# Fitting a minibinder to a YopX domain

How can a small helical protein grip a surface where aromatic rings lie among charged side chains? Covering the rings releases water, but covering a charge is costly unless it finds a partner. Our target is a YopX domain-containing protein from Bacillus, and the binder has 74 residues.

Target sequence: MEFEKGYKILSESGYETTVEFTKVFFGIKQIWFRDLNGFLTWNTSDRLKLLSKGKAPEVKVYKETEVIQKMLDGHIVKLKSEDNATGLLRKYENGLVLVRSMKPFDKWEECQRPLAFYLNNEFVDYEEPLDYEPE

Starting binder: SELNRLALRIMEAIQRYVVGEISLEELRREVRRVKAEASEEIRRAFKEPLDEFLGLVYQSSPRAAERAYEVLNE

This is the structural model for those sequences.
């Protein structure tokens, strides 16, 4: 059975949730979704049940000057075209545009792109995860 | 394959740690067991894909991803 982003599923433990994305690691297709506490988790398709083939919610896309204003307002943005796991995050801080990879534990670094880069690409919001540690 | 089997054990252990089913010390023990079963070639093959996997964990659980990263690199 093939699972796609936006499908509603029943987890192995019995709660309903929505597929956020899929990813393959070591030849194993992982279906990623949020548990009851909001943590991203995953399972293989043989341990999940499809409830319905929903559509992914629309996300606000920022074009042209909108993304500049969004960053100035303190938001982190990313290119719409980039994968949530491997893309670059961008924010404005203290007069600079900073960029960070989503690969583990990267630092924010100064990045300069011409204004045309922002005007000619589409961006979406990125919301930083809560900073907590499981017990 | 053996690579797939051992990698699955690590990713499952990390996920159980992230959701609070096992402790950090239980994760450390499982990682040590998998590494002891793994050849050096397999251990080297873990690195980049597991780093990317932890990037996905980081999206909701940044401190847990950091702890797991430290355990994997011990």
């Amino acid at each position: 059975m093939e699972f796609e982003k936006g499908y509603k599923i029943l987890s192995e433990s019995g709660y309903e949730t929505t597929v956020e994305f899929t990813k393959v690691f070591f030849g194993i297709k992982q279906i990623w979704f949020r548990d009851l506490n909001g943590f991203l988790t995953w399972n293989t398709s043989d341990r999940l049940k499809l409830l319905s083939k929903g559509k992914a919610p629309e996300v606000k896309v920022y074009k042209e000057t909108e993304v500049i204003q969004k960053m100035l307002d303190g938001h982190i943005v990313k290119l719409k075209s980039e994968d949530n796991a491997t893309g670059l995050l961008r924010k404005y801080e203290n007069g600079l545009v900073l960029v960070r990879s989503m690969k583990p534990f990267d630092k924010w670094e100064e990045c300069q792109r011409p204004l045309a880069f922002y005007l000619n690409n589409e961006f979406v919001d990125y919301e930083e995860p809560l900073d907590y540690e499981p017990e | 394959s053996e690579l797939n089997r051992l990698a699955l054990r690590i990713m499952e252990a990390i996920q159980r740690y992230v959701v609070g089913e096992i402790s950090l010390e239980e994760l450390r023990r499982e990682v040590r067991r998998v590494k002891a079963e793994a050849s050096e070639e397999i251990r080297r093959a873990f690195k980049e894909p597991l780093d990317e996997f932890l990037g996905l964990v980081y999206q909701s659980s940044p401190r847990a991803a950091e702890r797991a990263y430290e355990v994997l690199n011990e």

Every structure and verdict here is a computed prediction, untested by experiment. Each mutant is made from the incumbent, the best design so far, and judged against it. Mutated residues are the binder's, and the residues they touch are the target's.

## Helix 3 and its surroundings

Q: Take valine 18 to alanine and glutamine 59 to leucine. Val18 grazes the target's Phe39 and Pro134; Gln59 touches Met102 and hydrogen-bonds to Asn84's backbone. Better binder, worse, or equivalent?

A: Better, by prediction, and both mutations carry forward. Ala18 stays peripheral, while Leu59 settles against Phe21, Leu40 and Tyr126. That nonpolar contact may outweigh the lost hydrogen bond, though neither mutation is tested alone.

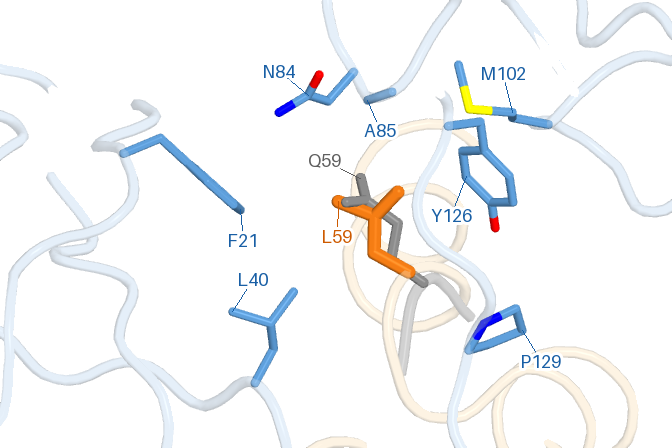
Glutamine 59 to leucine near Phe21, Leu40, Asn84 and Tyr126, with the old side chain gray, the new one orange and target residues blue. Here and below, any dashes link polar atoms that lie close in one sampled model; the discussion ignores those that don't recur across predictions.

Q: Try methionine 11 to glycine, leucine 56 to phenylalanine and alanine 65 to serine. Met11 touches Phe25, Phe26 and Trp42; Leu56 sits among Phe21, Lys23, Phe25, Trp32 and Ala85; Ala65 brushes Phe105. Frankly, is this bad news?

A: Yes, predicted binding suffers badly, and no reliable complex emerges. Glycine may leave a hole, and phenylalanine may crowd its site.

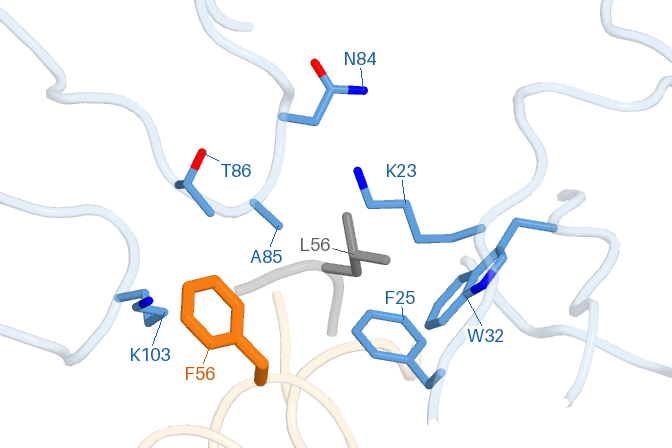
Leucine 56 to phenylalanine, overlaid on the earlier pose, near Lys23, Phe25 and Trp32.

Q: Consider leucine 59 to asparagine, glutamate 66 to aspartate and tyrosine 69 to leucine. Leu59 meets Phe21, Leu40 and Tyr126; the other two rest on Phe105. Weaker partner or stronger?

A: Much weaker, the prediction says. Asn59 only skims its neighbours, and the other two leave Phe105. The lost packing probably outweighs a new salt bridge from binder Glu12 to target Arg47.

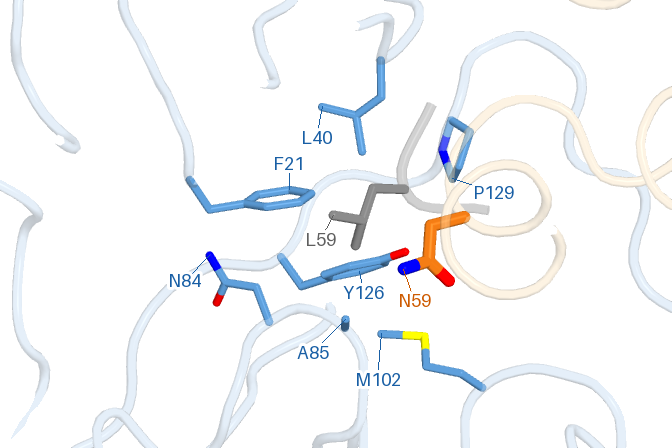
Leucine 59 to asparagine near Phe21, Leu40 and Tyr126.

Q: Now aspartate 51 to proline and glutamate 52 to glutamine. Asp51 grazes Lys103; Glu52 forms a salt bridge with Lys23 and touches Phe25 and Thr86. Gain, loss or no change?

A: A large predicted loss, with no trustworthy placement. Proline may disrupt helix 3, and glutamine cannot form the salt bridge.

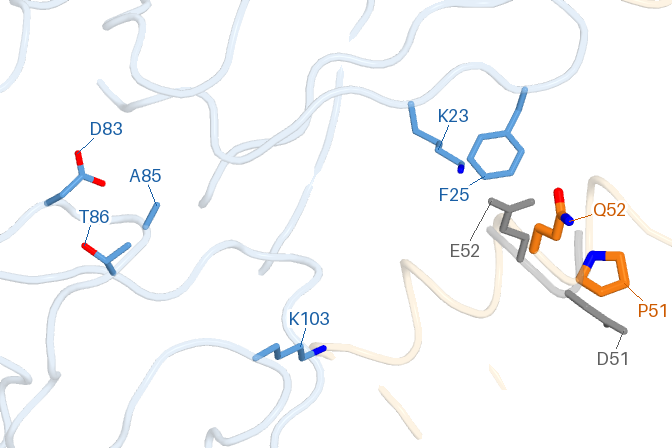
Aspartate 51 to proline and glutamate 52 to glutamine near Lys23, Phe25 and Lys103.

Q: Take alanine 18 to lysine, leucine 59 to aspartate and serine 60 to glutamine. Ala18 skims Tyr132 and Pro134, and Leu59 meets Phe21, Leu40 and Tyr126. Ser60 touches Phe39 and hydrogen-bonds to the backbones of Leu40 and Leu130. Does this undermine the incumbent's grip?

A: Yes, severely, in the model, and the docking becomes uncertain. Aspartate brings charge to a greasy patch, and glutamine may not fit where serine does.

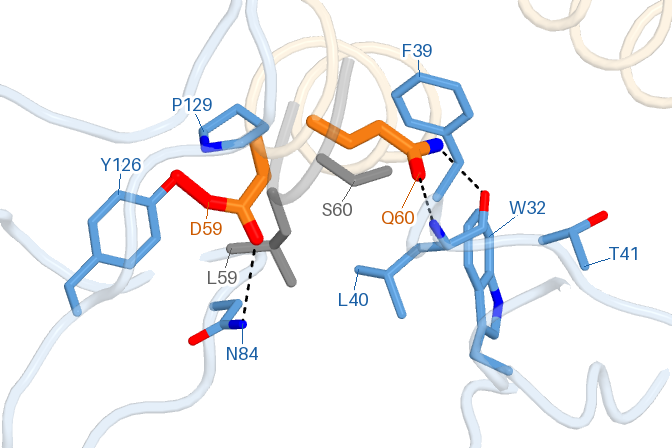
Leucine 59 to aspartate and serine 60 to glutamine near Phe39, Leu40 and Tyr126.

Q: Try valine 19 to alanine, leucine 56 to glutamate and serine 60 to arginine. Val19 brushes Asp35 and Phe39, Leu56 lies among the aromatic rings, and Ser60 bonds to Leu40's backbone. Would this bind more weakly or more strongly?

A: Far more weakly, by prediction, with no dependable structure. Burying long, charged side chains is a plausible cause.

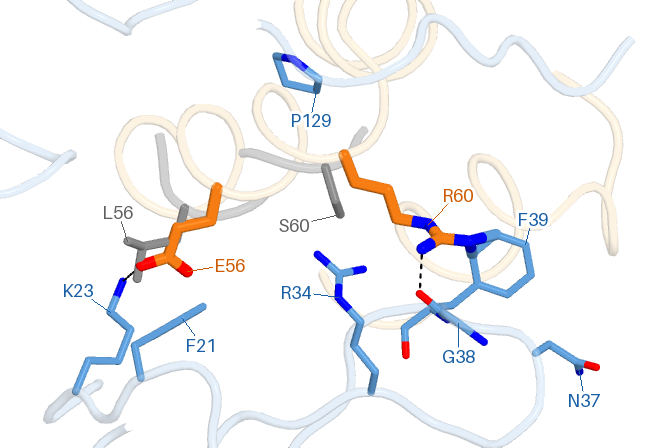
Leucine 56 to glutamate and serine 60 to arginine near Phe21, Lys23, Arg34 and Phe39.

## Helix 1 and the loop before helix 4

Q: Evaluate asparagine 4 to glutamine. Asn4 rests on Phe26 and hydrogen-bonds to its backbone. Better, worse, or equivalent?

A: Better in the calculation, so this mutant becomes the incumbent. Gln4 keeps the same contacts, which leaves the gain unexplained.

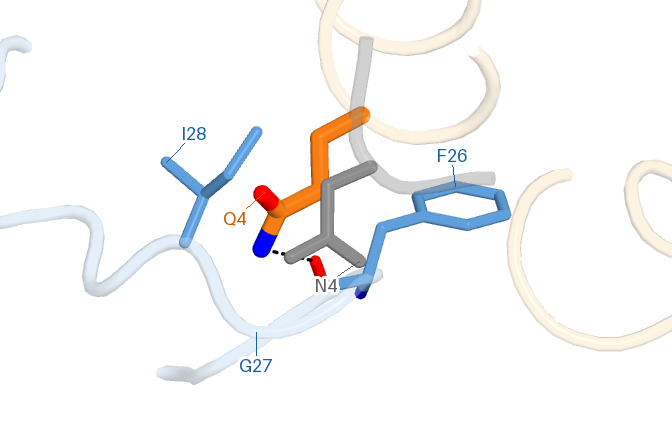
Asparagine 4 to glutamine near Phe26, Gly27 and Ile28.

Q: Take valine 19 to histidine, phenylalanine 53 to leucine and serine 61 to phenylalanine. Val19 now rests on Phe39, which Ser61 grazes; Phe53 touches Phe25, Gln30, Trp32 and Trp42. Is this bad news?

A: No, good news: predicted binding rises, and all three carry forward. His19 touches Thr41 and hydrogen-bonds to Leu40's backbone, Leu53 retains Phe25 and Trp32, and Phe61 lies against Phe39 and Tyr132. The new bond and ring contacts may both help, but the credit cannot be divided.

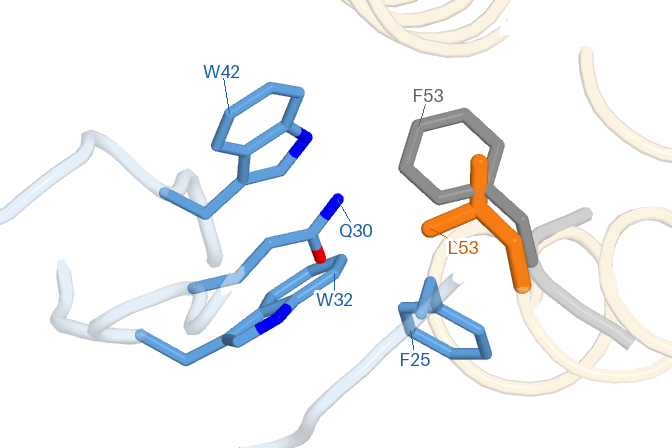
Phenylalanine 53 to leucine near Phe25, Gln30, Trp32 and Trp42.

Q: Consider glutamate 12 to glutamine, proline 49 to threonine and phenylalanine 61 to glutamine. Glu12 touches Trp42 and now pairs with Arg47; Pro49 meets Phe26; Phe61 spans Phe39 and Tyr132. Weaker partner or stronger?

A: Much weaker, as modelled. Thr49 adds contact with Phe25, but Gln12 loses the salt bridge and Gln61 loses Tyr132, either of which could matter.

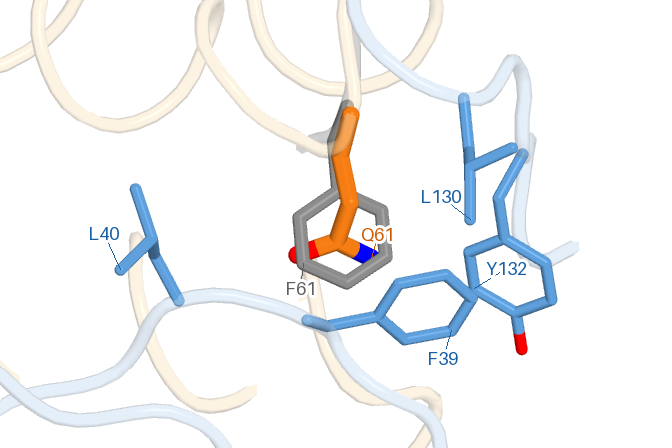
Phenylalanine 61 to glutamine near Phe39 and Tyr132.

## The aromatic core

Q: Try leucine 8 to tryptophan, glutamate 52 to serine and leucine 56 to serine. Leu8 touches Ile28 and Trp42, Glu52 pairs with Lys23, and Leu56 covers Phe21, Phe25 and Trp32. Gain, loss or no change?

A: A heavy computed loss, and the binder shifts position. Trp8 also reaches Thr44, and both serines hydrogen-bond to Lys23. Those bonds probably cannot replace a salt bridge and leucine's bulk.

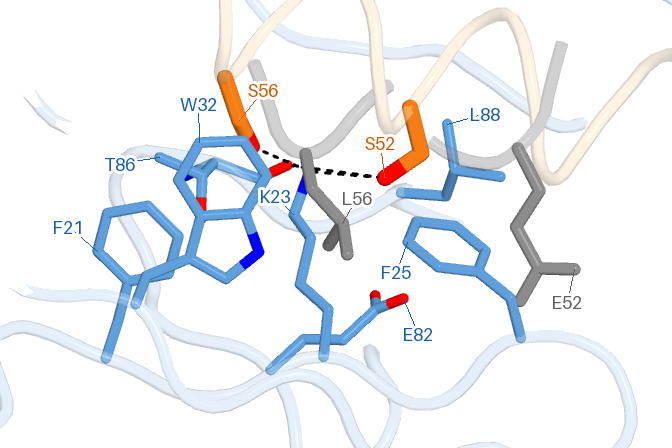
Glutamate 52 and leucine 56, each to serine, near Phe21, Lys23, Phe25 and Trp32.

Q: Now leucine 56 to isoleucine and serine 60 to arginine. Leu56 fills the aromatic site; Ser60 touches Phe39 and bonds to Leu40's backbone. Does this undermine the incumbent?

A: Yes, the predicted damage is large, with no credible arrangement. Arginine may be too big, as suspected earlier, though isoleucine's different branching could also contribute.

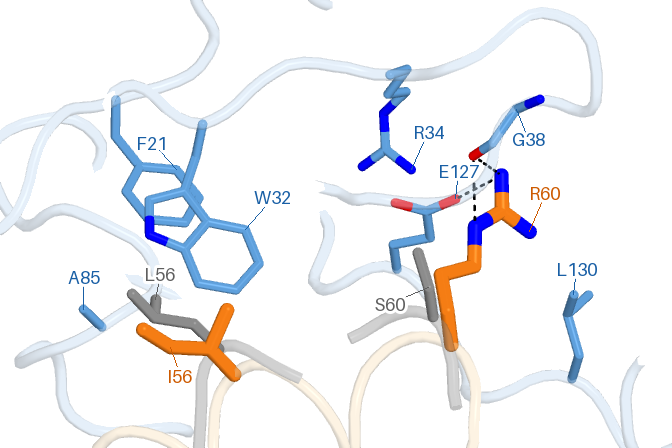
Leucine 56 to isoleucine and serine 60 to arginine near Phe21, Trp32 and Arg34.

Q: Leu53 rests against Phe25 and Trp32. Would leucine 53 to threonine bind more weakly or more strongly?

A: Far more weakly, the model indicates. Thr53 loses Trp32 and scarcely reaches Phe25. Since phenylalanine and leucine both serve here, the site seems to need nonpolar bulk.

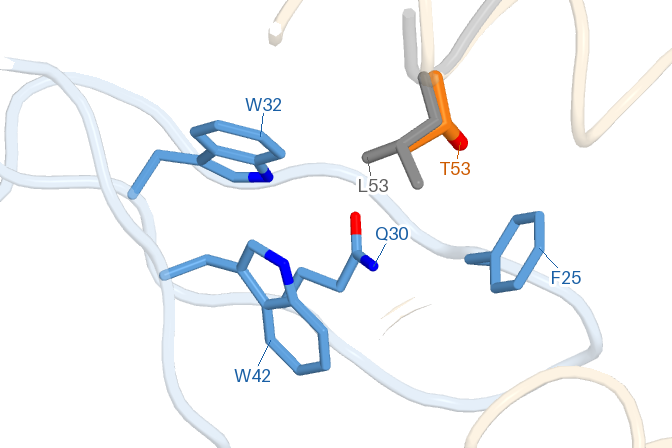
Leucine 53 to threonine near Phe25 and Trp32.

## Helix 4 and the length of helix 3

Q: Evaluate phenylalanine 61 to serine, glutamate 66 to arginine and arginine 67 to glutamate. Phe61 touches Phe39 and Tyr132, Glu66 meets Phe105, and Arg67 pairs with Glu133. Better, worse, or equivalent?

A: Worse, by prediction. Arg66 keeps Phe105, but Ser61 and Glu67 lose their hold. Lost ring contact and repulsion from the target's acidic tail are both plausible causes.

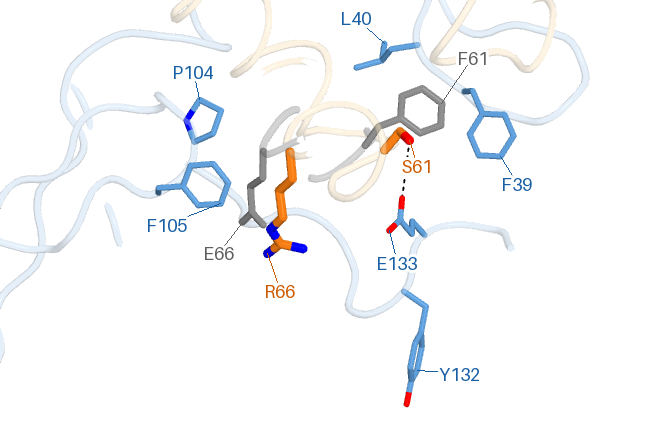
Phenylalanine 61 to serine and glutamate 66 to arginine near Phe39, Phe105 and Tyr132.

Q: Take alanine 7 to asparagine, aspartate 51 to leucine and glutamate 52 to lysine. They currently touch Phe26, Lys103 and Lys23, respectively. Is this bad news?

A: Yes, predicted binding drops sharply, and the placement is unresolved. Lys52 would face a like charge in Lys23, and asparagine may suit Phe26 poorly.

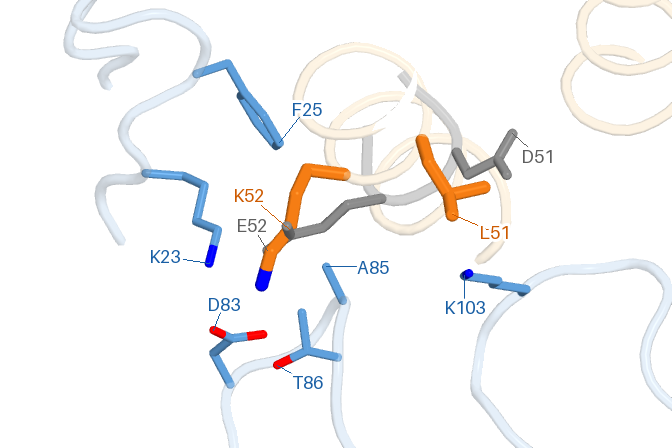
Aspartate 51 to leucine and glutamate 52 to lysine, overlaid on the earlier pose, near Lys23, Asp83 and Lys103.

Q: Consider glutamine 4 to isoleucine, glutamate 52 to proline and leucine 56 to phenylalanine. Gln4 touches Ile28 and bonds to Phe26's backbone, Glu52 pairs with Lys23, and Leu56 sits among the rings. Weaker partner or stronger?

A: Much weaker, computationally, with no convincing complex. Both polar links are given up, and proline may bend the helix.

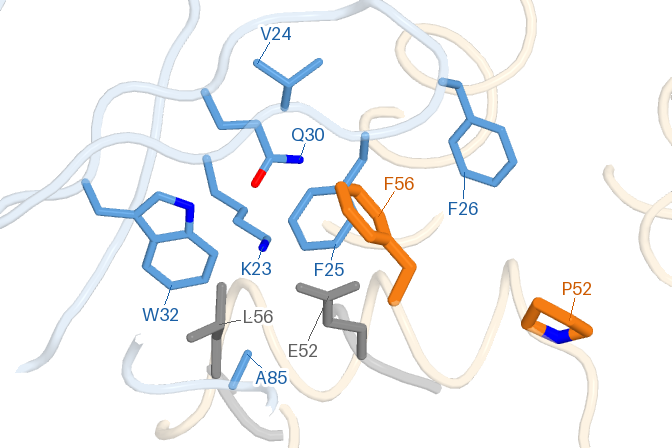
Glutamate 52 to proline and leucine 56 to phenylalanine, overlaid on the earlier pose, near Lys23, Phe25 and Trp32.

Q: Try alanine 45 to leucine and phenylalanine 46 to leucine. Ala45 grazes Phe26, and Phe46 leans on it. Gain, loss or no change?

A: Essentially no predicted change, so the incumbent stays. Both leucines preserve those contacts, suggesting that position 46 needs no ring.

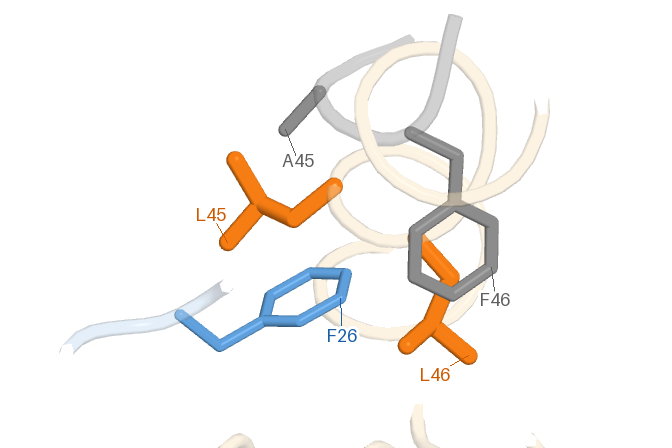
Alanine 45 and phenylalanine 46, each to leucine, near Phe26.

Q: Leu56 touches Phe21, Lys23, Phe25, Trp32, Asn84 and Ala85. Does leucine 56 to aspartate undermine the incumbent?

A: Yes, modelled binding weakens. Asp56 forms a salt bridge with Lys23 but loses Phe25 and Asn84. The new pairing may only partly repay the cost of placing charge among rings.

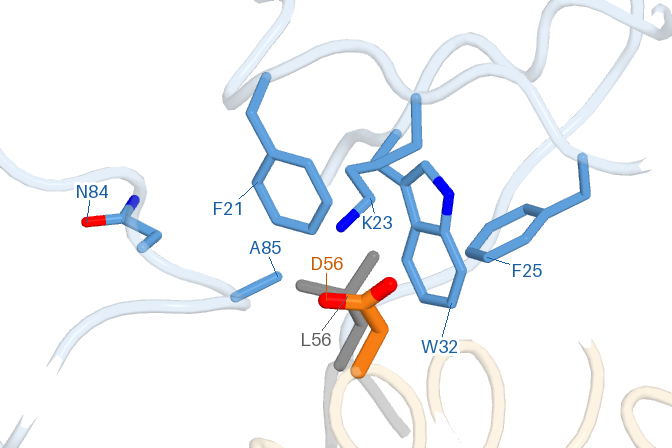
Leucine 56 to aspartate near Phe21, Lys23, Phe25 and Trp32.

Q: Take glutamate 48 to proline, glutamate 52 to tryptophan and leucine 59 to arginine. Glu48 has no lasting contact, Glu52 pairs with Lys23, and Leu59 touches Leu40 and Tyr126. Would this bind more weakly or more strongly?

A: Far more weakly, by prediction. Pro48 stays clear of the target, Trp52 retains only Phe25, and Arg59 merely brushes Leu130. Losing both the salt bridge and the leucine's packing is a likely explanation.

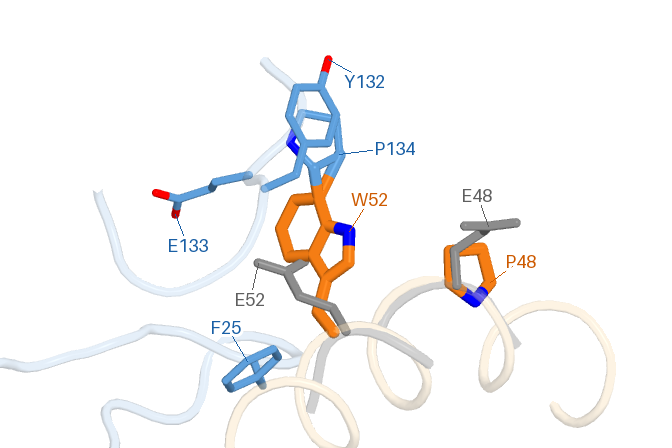
Glutamate 48 to proline and glutamate 52 to tryptophan, with the old binder overlaid on the new pose, and target Phe25, Tyr132, Glu133 and Pro134 drawn.

## What this target wants

The best design carries Gln4, Ala18, His19, Leu53, Leu59 and Phe61. It is predicted to bind far better than the start, with a confidently modelled interface.

Final binder: SELQRLALRIMEAIQRYAHGEISLEELRREVRRVKAEASEEIRRAFKEPLDELLGLVYLSFPRAAERAYEVLNE

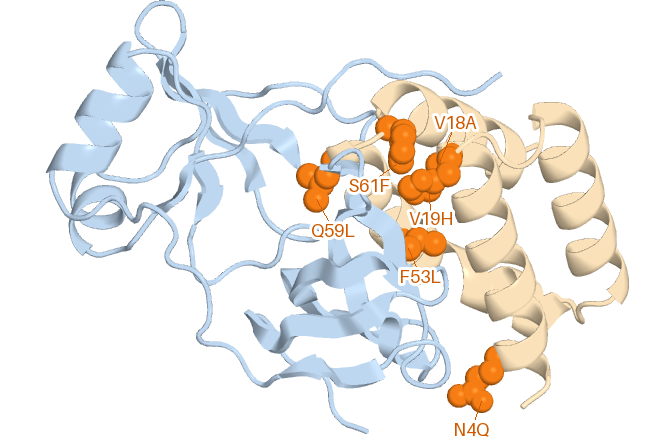
The final complex, with the target pale blue, the binder pale orange and the changed side chains as orange spheres.

The predictions favor a nonpolar core: binder Leu53 and Leu56 against the target's Phe25 and Trp32, flanked by Leu8 and Met11 on Trp42, Leu59 on Leu40 and Tyr126, and Phe61 on Phe39 and Tyr132. Position 46 accepts leucine or phenylalanine.

Around that core, they favor binder Gln4, His19 and a small Ser60 hydrogen-bonding to the target's backbone. Charges should be complementary, with binder Glu12, Glu52 and Arg67 facing target Arg47, Lys23 and Glu133.

They disfavor polar replacements at 53, 56 and 59, large side chains at 60, loss of the acid at 52, and new prolines in helix 3. Single mutations support the advice at 4, 53 and 56; the rest is inferred from combined mutations and modelled contacts.